Nanobody mutations at the interface with a Haloarculaceae DNA-binding protein

The target is a DNA-binding protein from Haloarculaceae, or possibly one domain of it: MSDTRPTVLVVEDDTPLRETYARVLSQSYDVSTAATAAMAIDRLGDGTDILLLDRALPDADGEDVLREVQARNYHCYVAMVTAVEPDFEIIDMGVDDYLVKPVTTDAIRDAVERLLSLAEYDETYRELSQKRVKRNVLEQEKAPPELGESEEFRRLQADIERLEAQLEEIADKCADVERELEQ

The starting nanobody, numbered sequentially along its chain: DVQLVESGGGLVQAGGSLRVSCAASGRTISSLSMGWFRQAPGKEREFVAAISSNNGLTYYADSVKGRFTISRDSAKNTVYLQMNSLKPEDTAVYYCAAVYLLRLRYLPDEEKYRYWGQGTQVTVSS

Co-folded model of the target and the binder:
């Protein structure tokens, strides 16, 4: 089991802001930075978990970085952090979160935690979905007394319940963070 | 499990205002992405408005932008849709929907919402 810290790439052209975000996030994560879209594309890799991306960069729009993420089939979760107000084009951009500057260092930290929670949620849900399909097959193939006596079915039910509880726990963590931000 | 109950629908004259409510139980609404969808007779259900759990960001369908406002009240665990300048074409059953976590790109995608209310009828007379 990997105990590798999550990897965050911060793409921000303002040097003091980029350095501040990197310092705050390095307390918990492996952080790389880029001041331009070209540098961001060069530093992206399979191991990048989180991308924090300014929409306006000196050499390109942040959307160009997103297109490259897609073209390379990278699986990172992306938040746009930018002074540009959101509109319906967000849907077309394919981002996972959007923060409008000015943002505090706490908000940046919380955004990364939310994206990691989304990633954990998606993986847990995928696993749960696979087990639910297996349960449905067994329920169609076996009578209730047979199911009740099966050790394998009992373990499957326990796994489903455990994964359901995990999904709620992940969501509870996000609720606590969101509540604090709203105060 | 999340339970959603809509209320506040009714008959209103064109140009009037109405607020529909969606009370949630089972979870706090700050942990939920929530949306309003509507279905007029003989039409497919369509997206109206959503509020993201991630940061409270709101999104609106073009047809309602500037007239409708989605909001939430954490103390009452309730999401609201304030509908102003109502038109006869706003007549529909309004459904509240929710999901634990949702990538921002999917806010208007009804297939991504897991929990649904039973709907509340809004009728706008000309």

All structures and outcomes here come from computation rather than measurement.

The first mutant combines Y59D in CDR2 with L101F in CDR3. Y59 has no stable target contact, while L101 rests against target helix residues L118, Y121 and C174. Owing to these mutations, the predicted complex weakens greatly. No reliable binding mode emerges, and the effects of the added charge and the rigid ring cannot be separated.

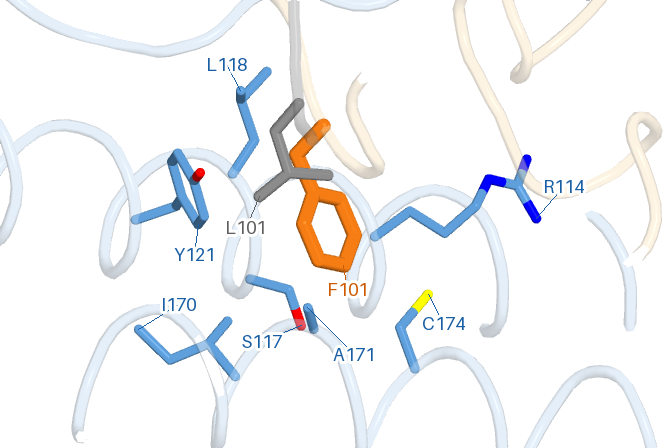
L101F near target L118, Y121 and C174, with the old side chain gray, the new one orange and target residues blue. These views use one predicted model apiece and draw its polar contacts as dashes; some don't hold up in repeat predictions, and the text doesn't count them.

T28I in CDR1 is paired with L104F in CDR3. T28 only grazes target A175, whereas L104 lies against target V95, D96 and D97 and forms a backbone hydrogen bond with D96. In the presence of both mutations, predicted binding appears greatly diminished. The mutant cannot be placed with confidence, leaving the cause unresolved.

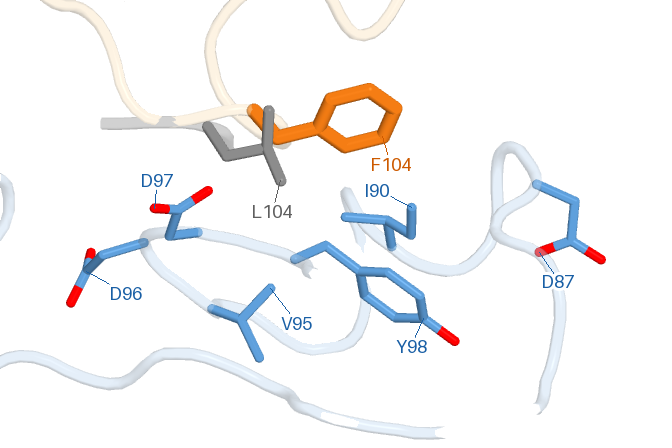
L104F, overlaid on the parent pose, near target V95, D96 and D97.

Y100F removes the hydroxyl from a CDR3 residue that contacts target Y121, E168 and A171 and hydrogen-bonds to E168. The predicted consequence for complex formation is negligible, and the parent sequence is retained. F100 keeps only the A171 contact. Binder N55 loses its hydrogen bond to target D97, while binder L107 gains contact with target I91. The hydroxyl therefore seems dispensable.

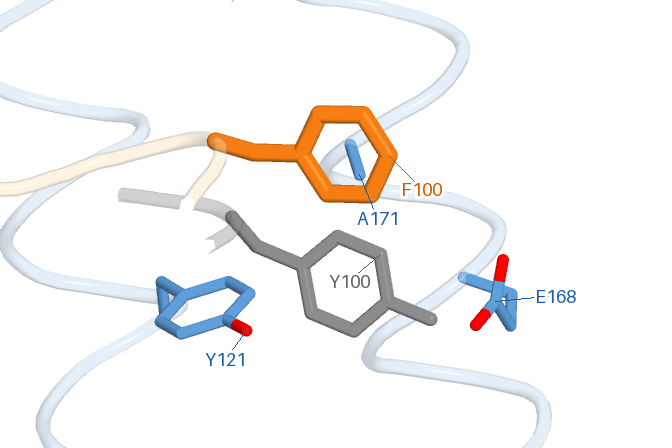
Y100F near target Y121, E168 and A171.

R27V removes a CDR1 salt bridge to target D172, and the accompanying L104I alters the leucine beside target V95, D96 and D97. These substitutions sharply reduce predicted affinity. No dependable pose is obtained; the lost charge pair, the branching of isoleucine close to the backbone, or both may be responsible.

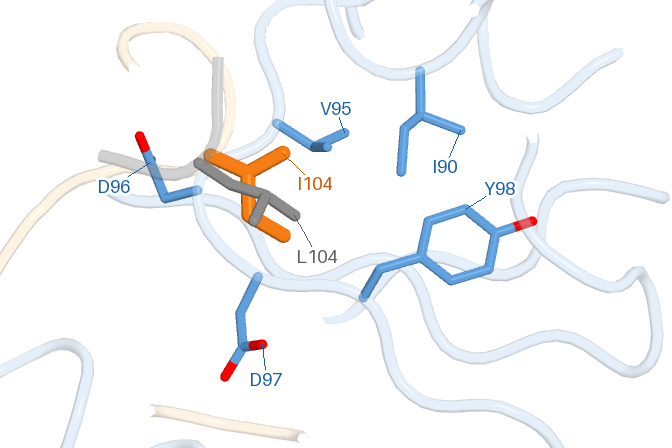
L104I near target V95, D96 and D97.

T58W enlarges a CDR2 residue with no steady target contact, and L101M replaces the leucine against target L118, Y121 and C174. Owing to this pair, the predicted complex strengthens, and the mutant becomes the parent sequence. W58 reaches target F88, and M101 adds target S117 to the leucine's contacts. Binder S31 loses contact with target A175, and binder Y100 no longer hydrogen-bonds to target E168. Aromatic packing and the flexibility of methionine could each contribute.

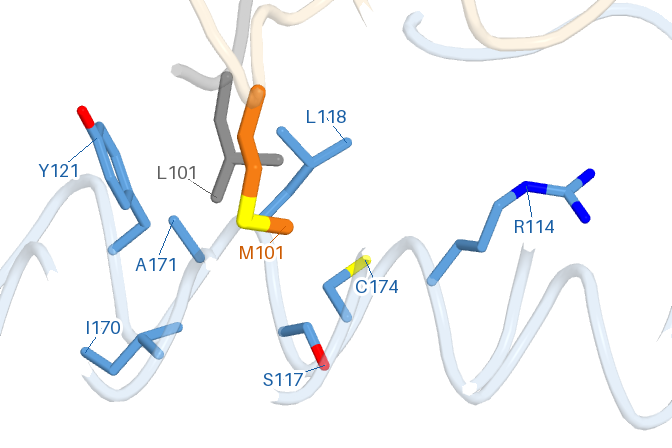
L101M near target S117, L118, Y121 and C174.

R103W and R105M replace neighboring CDR3 arginines. R103 touches target Y77 and forms salt bridges with target D96 and D122; R105 also pairs with D96 and hydrogen-bonds to the target backbone at G94 and V95. In the presence of these mutations, predicted binding appears severely diminished. No credible pose remains, plausibly because neither replacement can balance the charge of this acidic patch.

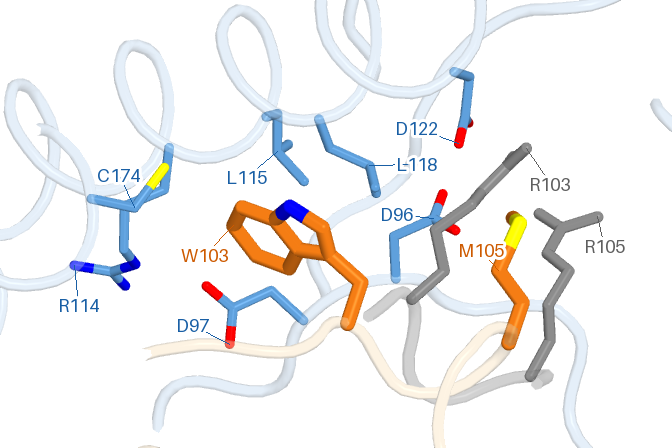
R103W and R105M near target D96, D97, L118 and D122.

The next mutant carries Y59S and L107P. In the current parent sequence, Y59 rests on target I91, which L107 in CDR3 only brushes. The predicted consequence for complex formation is a large loss. The binder has no reliable placement, which could reflect the missing aromatic ring or a proline constraint on the loop.

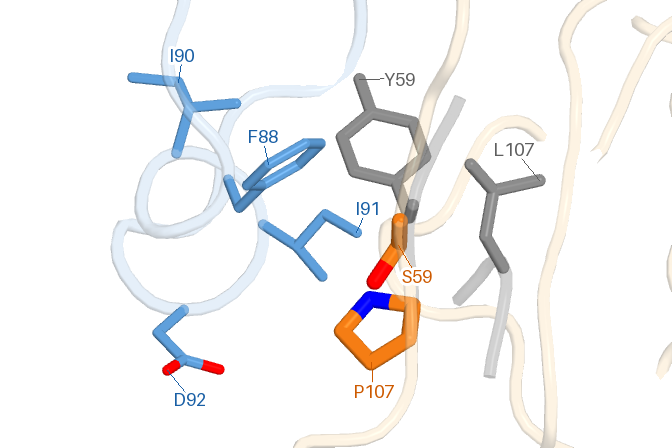
Y59S and L107P, overlaid on the parent pose, near target F88, I90, I91 and D92.

K112R changes a CDR3 lysine that has no persistent target contact. The substitution enhances predicted affinity and is carried into the parent sequence. R112 forms a salt bridge with target D122 and lies against target Y125, probably because its broad, flat guanidinium group suits both a carboxylate and an aromatic ring. The gain comes despite lost contacts of binder W58, L104 and R105 with target F88, V95 and G94, respectively.

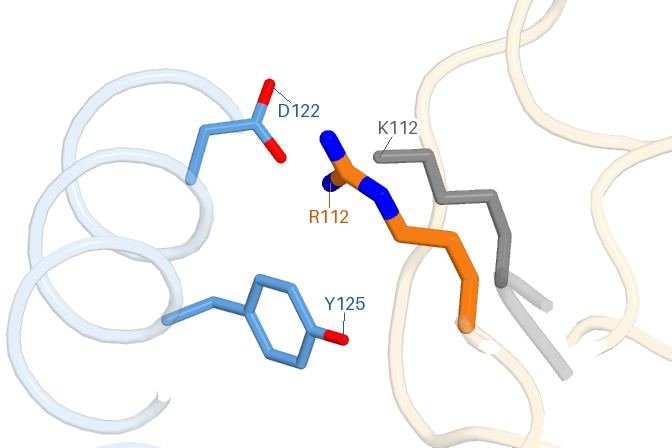
K112R near target D122 and Y125.

L104Y replaces a leucine that now contacts only target D96. Owing to offsetting changes, perhaps, the predicted complex stays about as strong as before, and the mutation is not retained. Y104 touches target I91, D92 and G94 and hydrogen-bonds to D92 and the I91 backbone. Binder Y60 reaches target F88 and binder K65 pairs with target D92, but binder L57 and Y59 lose target I90 and I91. Position 104 can evidently accommodate a ring in this background.

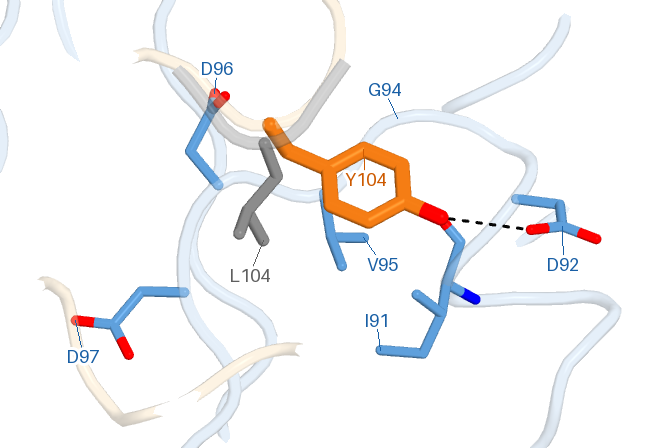
L104Y near target I91, D92, G94 and D96.

L104R and R105F together move a positive charge one position along CDR3. L104 contacts target D96, while R105 now only skims target I91. In the presence of these mutations, predicted binding appears much diminished. No trustworthy pose is found, and the sparse parent contacts do not explain the size of the loss.

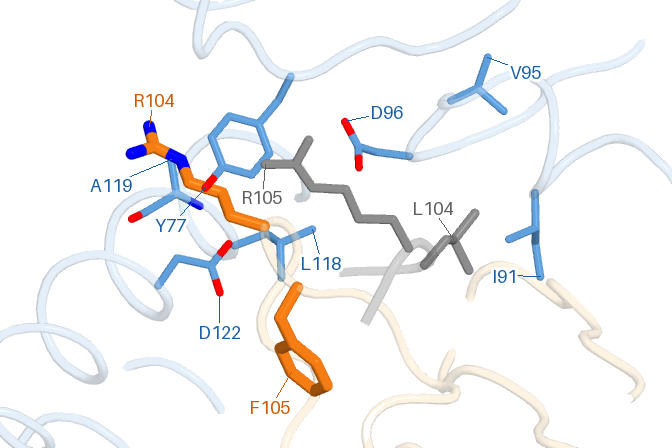
L104R and R105F, overlaid on the parent pose, near target I91, V95 and D96.

M101Y alters the methionine seated among target S117, L118, Y121, A171 and C174. The predicted consequence for complex formation is a marked loss. Y101 keeps most of these contacts, exchanging A171 for I170, and binder W58 regains target F88. The contacts alone do not account for the result, although a rigid, polar-tipped ring may fit poorly between these helices.

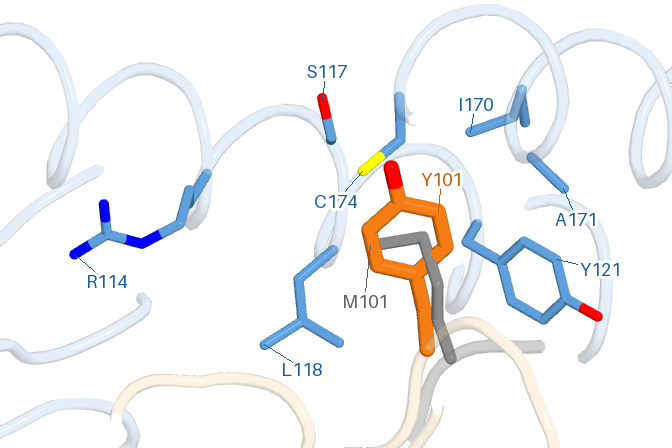
M101Y near target S117, L118, Y121, I170, A171 and C174.

Y100F is next combined with L107M. Y100 contacts target Y121, E168 and A171, now without its hydrogen bond, and L107 has only marginal contact with target I91. These substitutions enhance predicted affinity, and both enter the parent sequence. F100 preserves the tyrosine's contacts, M107 has no stable target partner, and binder W58 again meets target F88. The earlier neutral result for Y100F hints at a role for L107M, but the background differs, so neither can be credited alone.

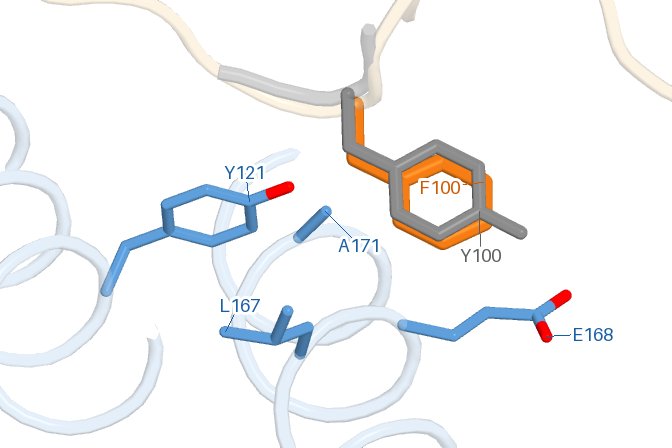
Y100F near target Y121, L167, E168 and A171.

R112K restores lysine in place of the arginine that engages target D122 and Y125. Owing to this reversion, the predicted complex weakens substantially. K112 holds neither contact, and the pose shifts: binder L57, W58 and R103 lose contacts while binder Y59, K65 and L104 gain others. Together with the K112R result, this suggests that positive charge alone is insufficient here.

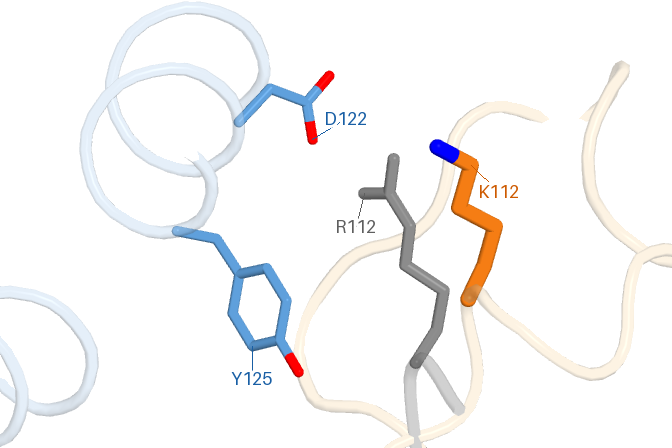
R112K near target D122 and Y125.

R103N shortens a residue that forms a salt bridge with target D96, hydrogen-bonds to the target C76 backbone and contacts target Y77 and L118. In its presence, predicted binding appears strongly diminished. N103 hydrogen-bonds to target D96 and D122 and still touches L118, but does not reach C76 or Y77. Binder R105 takes up a salt bridge with D96, and binder N55 bonds to the target Y98 backbone. These apparently cannot replace the length and charge of arginine at 103.

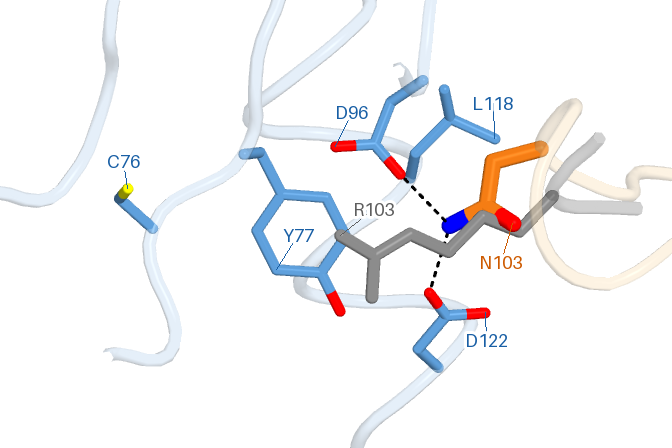
R103N near target C76, Y77, D96, L118 and D122.

M101I is combined with L104I. M101 lies against target S117, L118, Y121, I170 and A171, and L104 now rests on target I91. The predicted consequence for complex formation is a large loss, with no well-defined pose. Branching near the backbone may be unfavorable at either site, but neither isoleucine is tested alone.

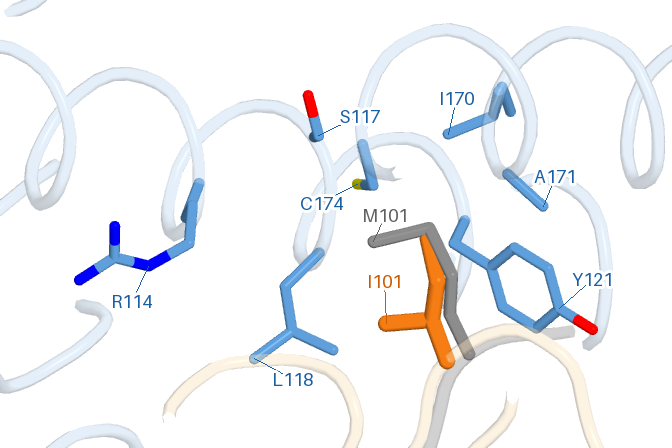
M101I near target S117, L118, Y121, I170 and A171.

The best design carries T58W, Y100F, L101M, L107M and K112R. It has a confidently modelled interface and is predicted to bind far better than the starting nanobody: DVQLVESGGGLVQAGGSLRVSCAASGRTISSLSMGWFRQAPGKEREFVAAISSNNGLWYYADSVKGRFTISRDSAKNTVYLQMNSLKPEDTAVYYCAAVFMLRLRYMPDEERYRYWGQGTQVTVSS

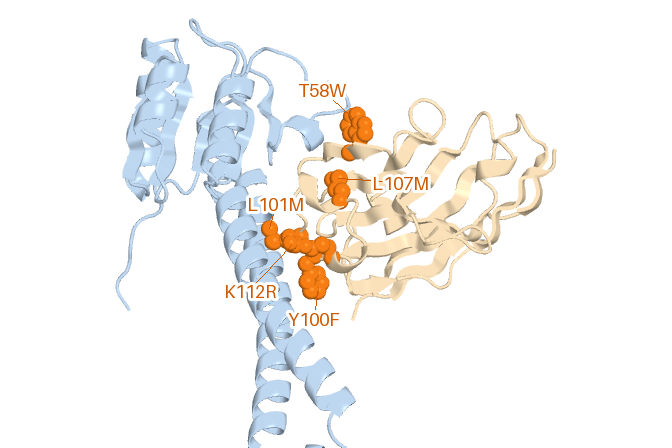
The whole final complex, with the target pale blue, the binder pale orange and side chains that differ from the start shown as orange spheres.

The predictions favor a binder that places arginines against this target's acidic residues and nonpolar side chains against the adjoining surfaces. The clearest requirements are arginine at binder position 103, reaching target C76, Y77 and D96, and at 112, spanning target D122 and Y125. Binder R27 pairs with target E168 and D172, although its contribution is not isolated. On the target helices, the favored residues are a flexible methionine at 101, against L118 and Y121, and an aromatic ring at 100, which needs no hydroxyl. Binder L57, W58, Y59 and L104 cover the hydrophobic target patch of F88, I90 and I91, with tyrosine also tolerated at 104, while binder N55 hydrogen-bonds to target D97.

The predictions argue most directly against tyrosine at 101, asparagine at 103 and lysine at 112. Phenylalanine or isoleucine at 101 or 104, arginine at 104, proline at 107 and replacement of R27, Y59 or R105 also warrant caution, though each is disfavored only as part of a double mutant.